Substitutions in a nanobody designed against Mobiluncus FlgN

Target, the FlgN protein from Mobiluncus (possibly one domain of it): MGGTEEESAMSLDALSRQLWKQRETLEVMLFKLEEERLITATASSRWLPRATRELEAVIAQAQTIELERSMESEAVAVDLGLPPDASLKEIAAAAEEPWQTLLNQHREALISLTSEIADMSQANQEVLSSLQRATQETLMSMQDTEEVYGEDGGIHVSGTGESTILDTSM

Starting nanobody, numbered sequentially like the target: QVQLVESGGGLVQAGGSLRLSCAASGSTILLYAMGWYRQAPGKERELVAAIAPNGDITYYADSVKGRFTISRDNAKNTVYLQMNSLKPEDTAVYYCAAKGFFDSWGYWGQGTQVTVSS

Co-folded model of the target and the binder:
């Protein structure tokens, strides 16, 4: 029962469905973040605790979906003969069309959504510090990988020349 | 900044059990997916188990399914790995990790050694 082209196509389809779920959840998160900002801006203390609880529920859901997506990515990576920790970029590069194009479209959308979420979270730090840290780490991982090009053998430890310990007062 | 400290490792005979704990500090883990990785000498690090923020979804590597159980207590800011029916091939340094959003486990503990003797 080895991996076959049909099994790889089935697992790529499953990964794409999971990525769609993730994109939809992140769009809800942006909506809830905007809701939080507007409630804060109007000093609507009556509604702020509810807006915070609803946002926290969406964040937890997004992390559950990301965990599921990351497990599916590992399965797909193995089916494609890649290391199990291959990035979405590496999976897309190894996949046949139409999956290569579809996965890159997902990747671009997720980077954009995550960047918007990070920006909104940073603007409202007191309520959203955990979200801000998680999104910043994700963006740094995804963007640093693209910037470095991997001439050092694939696993980059960049940031050693820059302090990897970020200023906590940032 | 989440800081993760593992404990509960040690030497145990094959067939025995250990419970690892991962205490988090600096920030709550309430909104993080959490996981346990292990790395045996000369081998690549592998994911052993993971758990969603609310605990409603868990993942296990095939090699540990049925023997290991991941759990979390968000009120205590702690993640656990119950390891039963231990085998010599489970010998490794075990690391606790907290998940970023995509393609990253953003925070790692220092690891705890588990040694299973035959």
């Amino acid at each position: 029962m080895g991996g076959t082209e049909e099994e790889s196509a089935m697992s790529l389809d499953a990964l794409s469905r999971q990525l769609w779920k993730q994109r939809e959840t992140l769009e809800v998160m942006l909506f809830k973040l905007e809701e939080e900002r507007l409630i804060t801006a109007t000093a609507s203390s009556r509604w702020l605790p509810r807006a915070t609880r609803e946002l926290e529920a969406v964040i937890a859901q997004a992390q559950t979906i990301e965990l599921e997506r990351s497990m599916e990515s590992e399965a797909v990576a193995v089916d494609l003969g890649l290391p199990p920790d291959a990035s979405l970029k590496e999976i897309a590069a190894a996949a046949e069309e139409p999956w290569q194009t579809l996965l890159n479209q997902h990747r671009e959308a997720l980077i954009s959504l995550t960047s918007e979420i990070a920006d909104m979270s940073q603007a409202n730090q007191e309520v959203l510090s955990s979200l801000q840290r998680a999104t910043q780490e994700t963006l740094m991982s995804m963007q640093d990988t693209e910037e470095v090009y991997g001439e050092d053998g694939g696993i980059h430890v960049s940031g050693t020349g820059e302090s990897t310990i970020l200023d906590t007062s940032m | 900044q989440v800081q993760l400290v593992e404990s509960g490792g040690g030497l145990v005979q094959a067939g025995g059990s250990l419970r690892l704990s991962c205490a988090a500090s600096g920030s709550t883990i309430l909104l993080y997916a959490m996981g346990w990785y292990r790395q045996a000498p000369g081998k690549e690090r592998e994911l052993v188990a993971a758990i969603a923020p609310n605990g409603d979804i868990t993942y296990y590597a095939d090699s540990v399914k049925g023997r290991f159980t991941i759990s979390r207590d968000n009120a205590k800011n702690t993640v656990y790995l119950q390891m039963n029916s231990l085998k010599p091939e489970d010998t490794a340094v075990y690391y606790c990790a907290a998940k970023g959003f995509f393609d990253s486990w953003g925070y790692w503990g220092q690891g705890t050694q588990v040694t299973v003797s035959s």

All structures and binding effects described here were predicted by computation, not measured in a laboratory.

The first variant was p.Tyr32Ser/p.Ile57Val. In the nanobody's CDR1, Tyr32 grazed the target's Ser130 and Ala134, while Ile57 in CDR2 rested against target Thr64 and Glu68. The variant came out ahead in the prediction and became the parent sequence. Ser32 brushed target Gln63, Val57 kept Thr64, and nanobody Pro53 also reached Thr64. Smaller side chains may have let the loops settle closer, though neither substitution was tested alone.

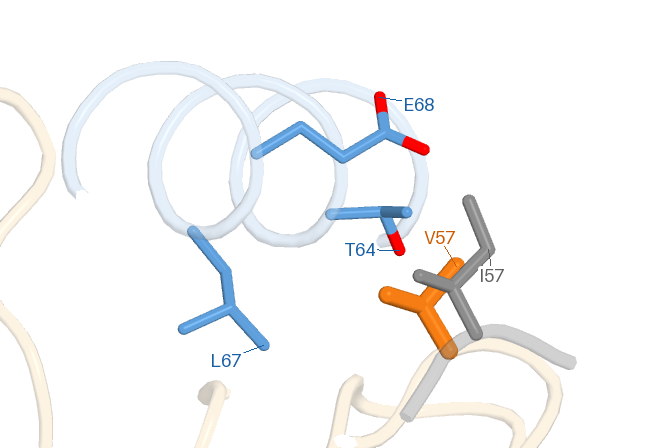
The p.Ile57Val site with target Thr64, Leu67 and Glu68, showing the old side chain in gray, the new in orange and target residues in blue. These views use one predicted model apiece and draw its polar contacts as dashes; a bond that most other predictions lack is treated as absent in the text.

In p.Leu31Ala/p.Asp103Leu, CDR1 lost a leucine that lay against target Glu56 and Ile59. CDR3 lost an aspartate that touched target Ser87, formed a salt bridge with Arg69, and hydrogen-bonded to Glu66 and the Leu88 backbone. The calculation disfavored the pair. The nanobody shifted, Ala31 only skimmed target Gln63, and Leu103 leaned on Glu66. Lost hydrophobic contact, lost polar bonds or both could have been responsible.

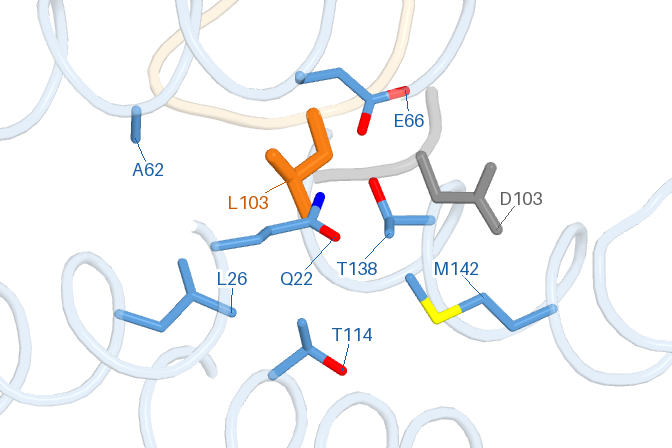
The p.Asp103Leu site, old binder overlaid on the new pose, with target residues including Gln22, Glu66 and Thr138.

The variant p.Tyr59Leu/p.Phe102Trp changed two aromatic residues. Tyr59 in CDR2 touched target Met71 and hydrogen-bonded to Glu74, and Phe102 in CDR3 sat against target Leu88 and Leu110. It scored far below the parent sequence. No reliable binding arrangement emerged, so the missing hydroxyl and the bulkier ring were only possible causes.

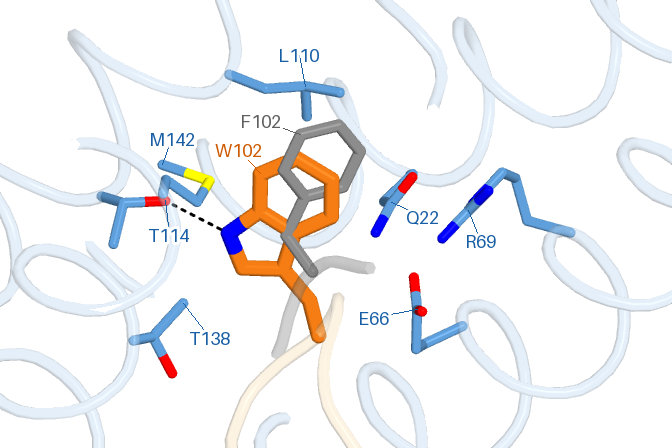
The p.Phe102Trp site with target residues including Glu66, Arg69 and Leu110.

Next came p.Ile29Val/p.Phe101Tyr. Ile29 in CDR1 had no lasting contact, whereas Phe101 in CDR3 nestled among target Met29, Ile59, Ala62 and Gln63, its backbone bonded to Gln22. This variant ranked much worse. Val29 remained uninvolved, and Tyr101 kept Ala62 and Gln63 but traded the rest for target Leu131, Thr135 and Thr138. A hydroxyl may have suited this largely nonpolar patch poorly.

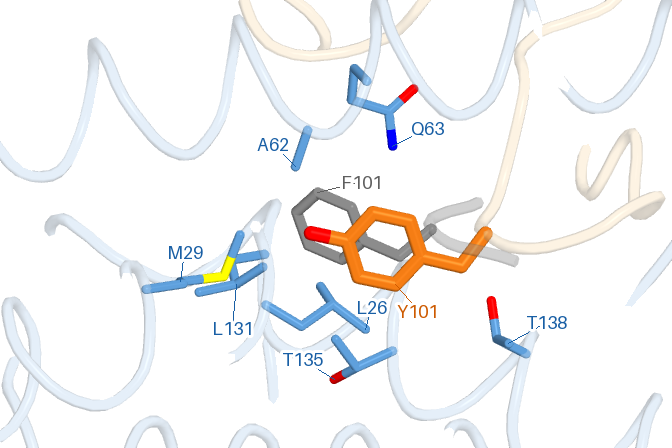
The p.Phe101Tyr site with target residues including Ala62, Gln63, Leu131 and Thr138.

The substitutions p.Thr28Ile/p.Asp103Gly replaced a CDR1 threonine without steady contacts and the aspartate that engaged target Glu66, Arg69, Ser87 and Leu88. The pair fell behind in the prediction. Ile28 found no partner, Gly103 kept only the backbone bond to Glu66, and nanobody Phe102 left both target leucines as the complex shifted. The acidic side chain had probably helped anchor CDR3.

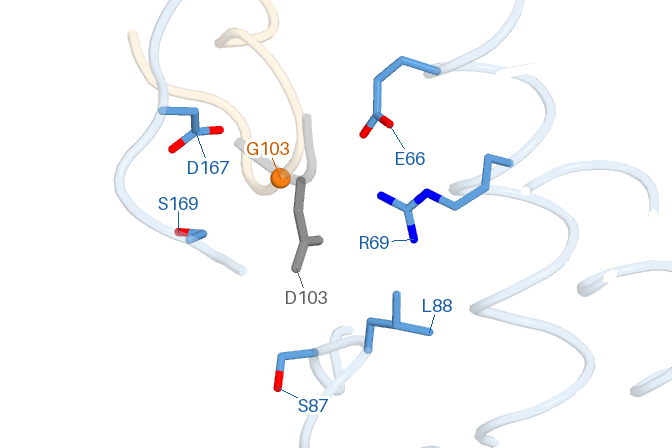
The p.Asp103Gly site with target residues including Glu66, Arg69, Ser87 and Leu88.

With p.Thr28Ser/p.Phe101His, the same idle threonine changed alongside the phenylalanine that lay against target Met29, Ile59, Ala62 and Gln63. The calculation strongly disfavored the result. The nanobody moved, and neither new residue held a contact. Histidine, smaller and more polar, was plausibly a poor filler for the hydrophobic site.

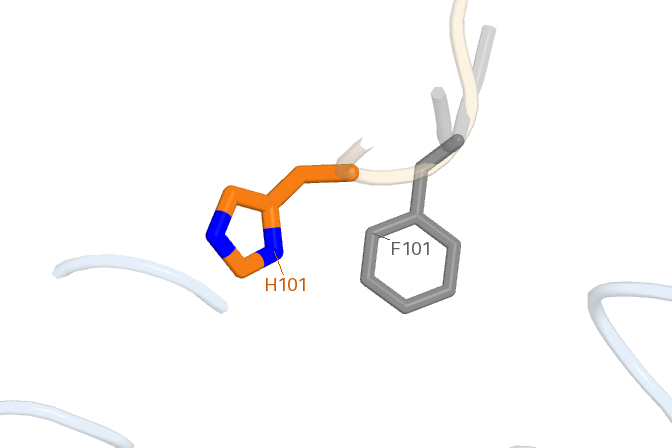
The p.Phe101His site, old binder overlaid on the new pose, with no target residue near enough to draw.

In p.Ala33Glu/p.Tyr59Arg, charged residues replaced Ala33 of CDR1, which touched target Gln63 and made a backbone hydrogen bond to it, and Tyr59, the partner of target Met71 and Glu74. The variant came out far behind. The nanobody docked differently, with neither position engaged. Glutamate may have crowded the close approach to Gln63, or arginine may have failed to replace the ring against Met71.

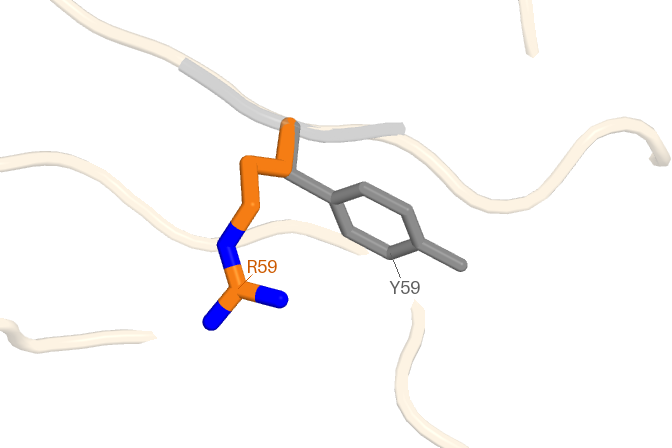
The p.Tyr59Arg site, old binder overlaid on the new pose, with no target residue near enough to draw.

The single substitution p.Ser27Val altered a CDR1 residue with no persistent target contact. It scored above the parent sequence and was carried forward. Val27 lightly touched target Ser130 and Arg133, while in CDR3 Phe101 gained target Thr114, Asp103 gained packing against Leu88, and Ser104 bonded to Thr138. Valine's own contacts were so faint that the benefit may have been indirect.

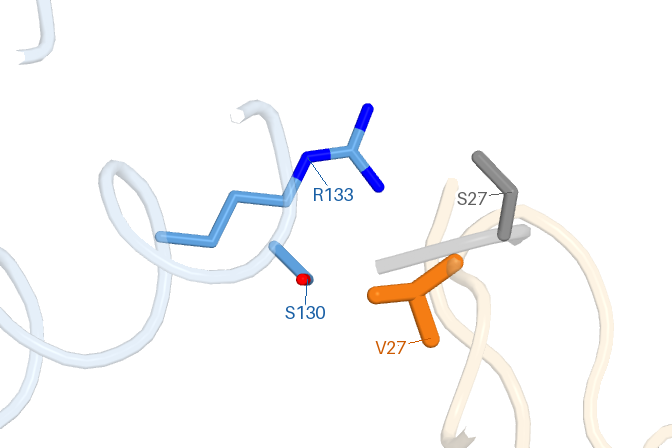
The p.Ser27Val site, old binder overlaid on the new pose, with target Ser130 and Arg133.

Then p.Phe101His was tried alone. In the current parent sequence, Phe101 was surrounded by target Leu26, Met29, Thr114, Ile117, Leu131, Ala134 and Thr135, with a backbone bond to Thr138. The variant ranked far worse. His101 retained Met29 but otherwise turned to target Leu166 and Asp167, and nanobody Asp103 came near the like charge of target Glu66. This isolated change supported the inference that the site preferred a nonpolar ring.

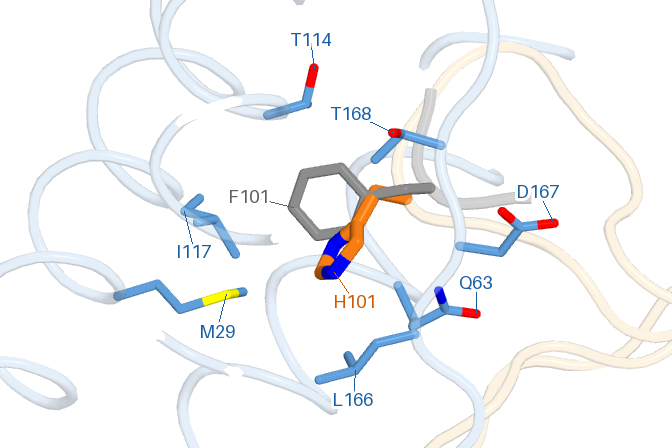
The p.Phe101His site with target residues including Met29, Leu166 and Asp167.

Further along CDR3, p.Ser104Val replaced the serine that hydrogen-bonded to target Thr138. The prediction put it well below the parent sequence. Val104 met target Arg69 and Leu110 in a different binding arrangement. Losing the hydroxyl, or adding a branched side chain, may have reshaped the loop.

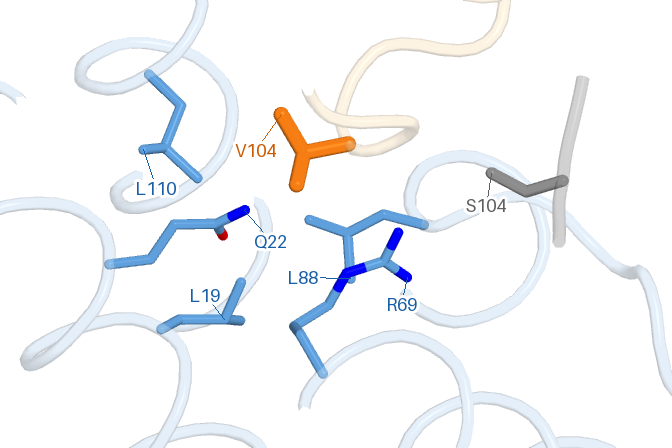
The p.Ser104Val site, old binder overlaid on the new pose, with target residues including Arg69, Leu88 and Leu110.

The variant p.Tyr59Asn/p.Phe101Tyr changed both the tyrosine at target Met71 and Glu74 and the phenylalanine in the patch around target Leu26 and Met29. It was heavily disfavored. The nanobody bound in another orientation, with Asn59 disengaged and Tyr101 bonded to target Glu66 beside Leu88 and Leu110. Either substitution could have removed a hydrophobic anchor.

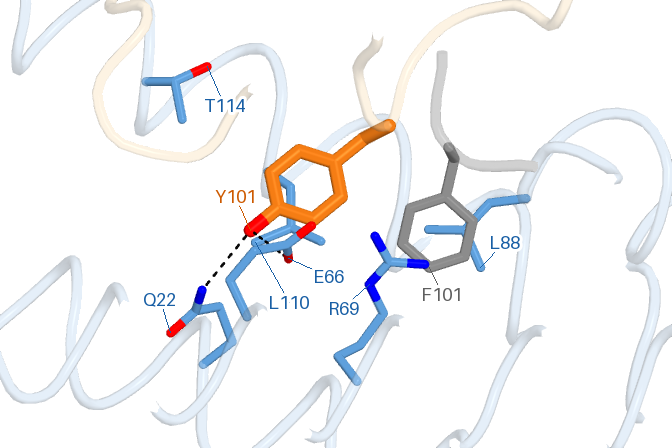
The p.Phe101Tyr site, old binder overlaid on the new pose, with target residues including Glu66, Leu88 and Leu110.

In CDR2, p.Ile51Leu exchanged a residue that only grazed target Leu67 for its isomer. The variant scored far below the parent sequence. The docking changed and Leu51 made no steady contact. The contacts did not explain so large an effect, though isoleucine may have supported the loop's shape.

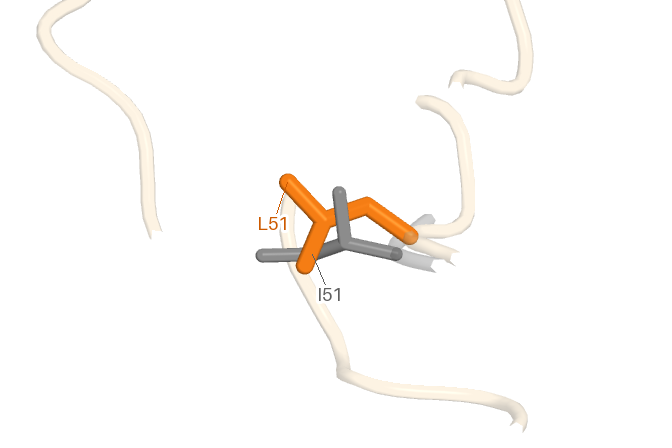
The p.Ile51Leu site, old binder overlaid on the new pose, with no target residue near enough to draw.

The pair p.Ser32Thr/p.Asp103Glu enlarged two side chains. Ser32 brushed target Gln63, and Asp103 engaged target Glu66, Ser87, Leu88 and Met142 and was salt-bridged to Arg69. The calculation favored this variant, making it the parent sequence. Thr32 still brushed Gln63, while Glu103 lost the salt bridge but kept Ser87 and the bonds to Glu66 and the Leu88 backbone. As the nanobody shifted, its Val57 gained target Leu67, and Lys99 and Phe101 formed backbone bonds to target Gln63 and Gln22, respectively. Neither substitution could be credited alone, but across the variants at 103, bonding to Leu88 seemed to matter more than the salt bridge.

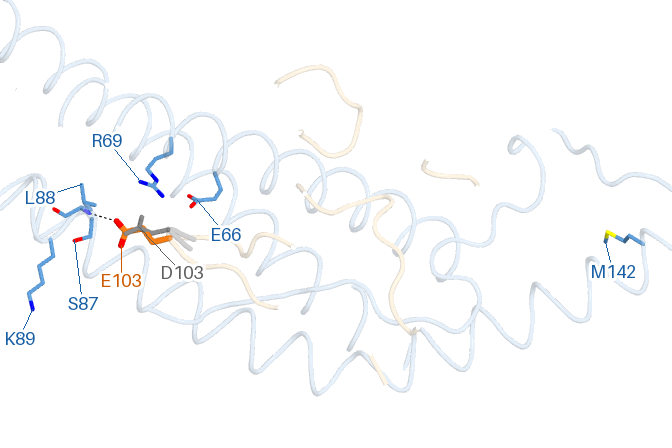
The p.Asp103Glu site with target residues including Glu66, Arg69, Ser87 and Leu88.

In p.Val27Ser/p.Ala52Pro, Val27, now without steady contacts, reverted to serine, and proline replaced the CDR2 alanine that lay against target Thr64. The variant ranked much worse. Ser27 made no contact and Pro52 touched Thr64 and Leu67, but the complex shifted and nanobody Val57 lost target Thr64, Leu67 and Glu68. Proline may have distorted CDR2, and the reversion may have added to the cost.

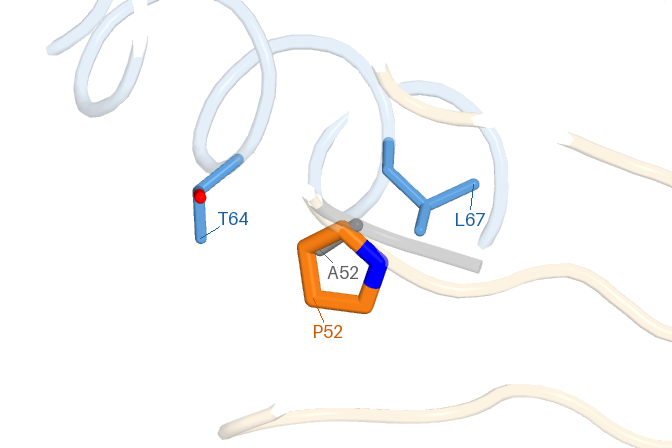
The p.Ala52Pro site with target Thr64 and Leu67.

The substitutions p.Tyr59Pro/p.Phe102Arg removed the ring at target Met71 and Glu74 and the ring among target Arg69, Leu88, Arg107, Leu110 and Ile111. The pair came out far behind. In a shifted complex, Pro59 touched target Leu67 and Met71 without bonding to Glu74, and Arg102 only skimmed target Glu66 and Thr114. A positive charge probably fitted badly in a hydrophobic site flanked by arginines, though proline may also have contributed.

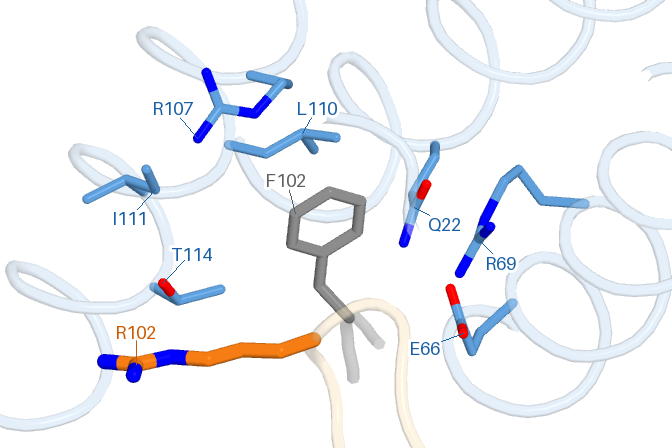
The p.Phe102Arg site with target residues including Arg69, Arg107, Leu110 and Ile111.

In CDR1, p.Gly26Thr added a side chain where there was no steady target contact. It scored about level with the parent sequence and was not kept. Thr26 also stayed unengaged, consistent with a position outside the interface.

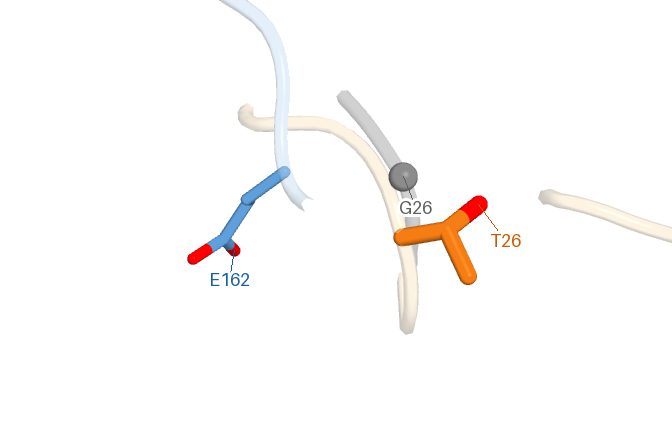
The p.Gly26Thr site with target Glu162.

The best design overall was p.Ser27Val/p.Tyr32Thr/p.Ile57Val/p.Asp103Glu, which ranked far above the starting nanobody and had a confidently predicted interface.

Its sequence: QVQLVESGGGLVQAGGSLRLSCAASGVTILLTAMGWYRQAPGKERELVAAIAPNGDVTYYADSVKGRFTISRDNAKNTVYLQMNSLKPEDTAVYYCAAKGFFESWGYWGQGTQVTVSS

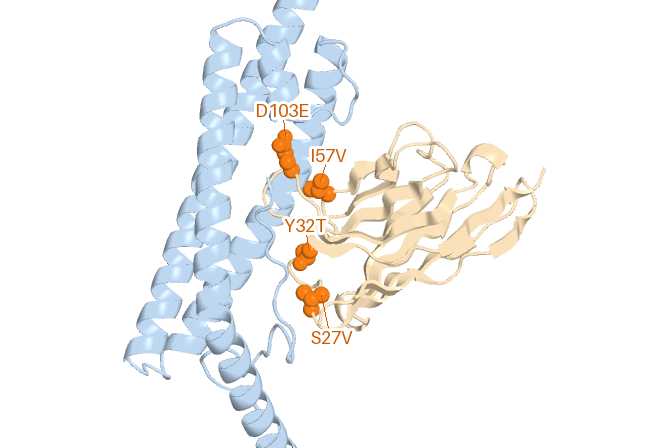
The whole final complex, with the target pale blue, the nanobody pale orange and side chains differing from the start as orange spheres.

The predictions favored a nanobody that gripped the target's helical stretch from Glu56 to Glu74, with CDR3 reaching neighboring hydrophobic patches. They favored phenylalanine at nanobody position 101, against target Leu26, Met29 and Ile59, and at 102, against Leu88, Leu110 and Ile111. Position 103 did best with an acidic side chain bonded to the target's Leu88 backbone, and 59 with a tyrosine spanning target Met71 and Glu74, although 59, 102 and 103 were changed only in pairs. Compact Ala33, Ala52 and Val57 lay along target Gln63 to Leu67, Leu31 covered target Ile59, and Lys99, never varied, paired with target Glu66.

The calculations also favored keeping the nanobody's Val27, Ile51 and Ser104, despite their lack of firm contacts in the final model. Changes to avoid, by the same predictions, were more polar rings at 101, loss of the acid at 103 and replacement of Tyr59 or Phe102, and more tentatively a charge at 33 or proline at 52.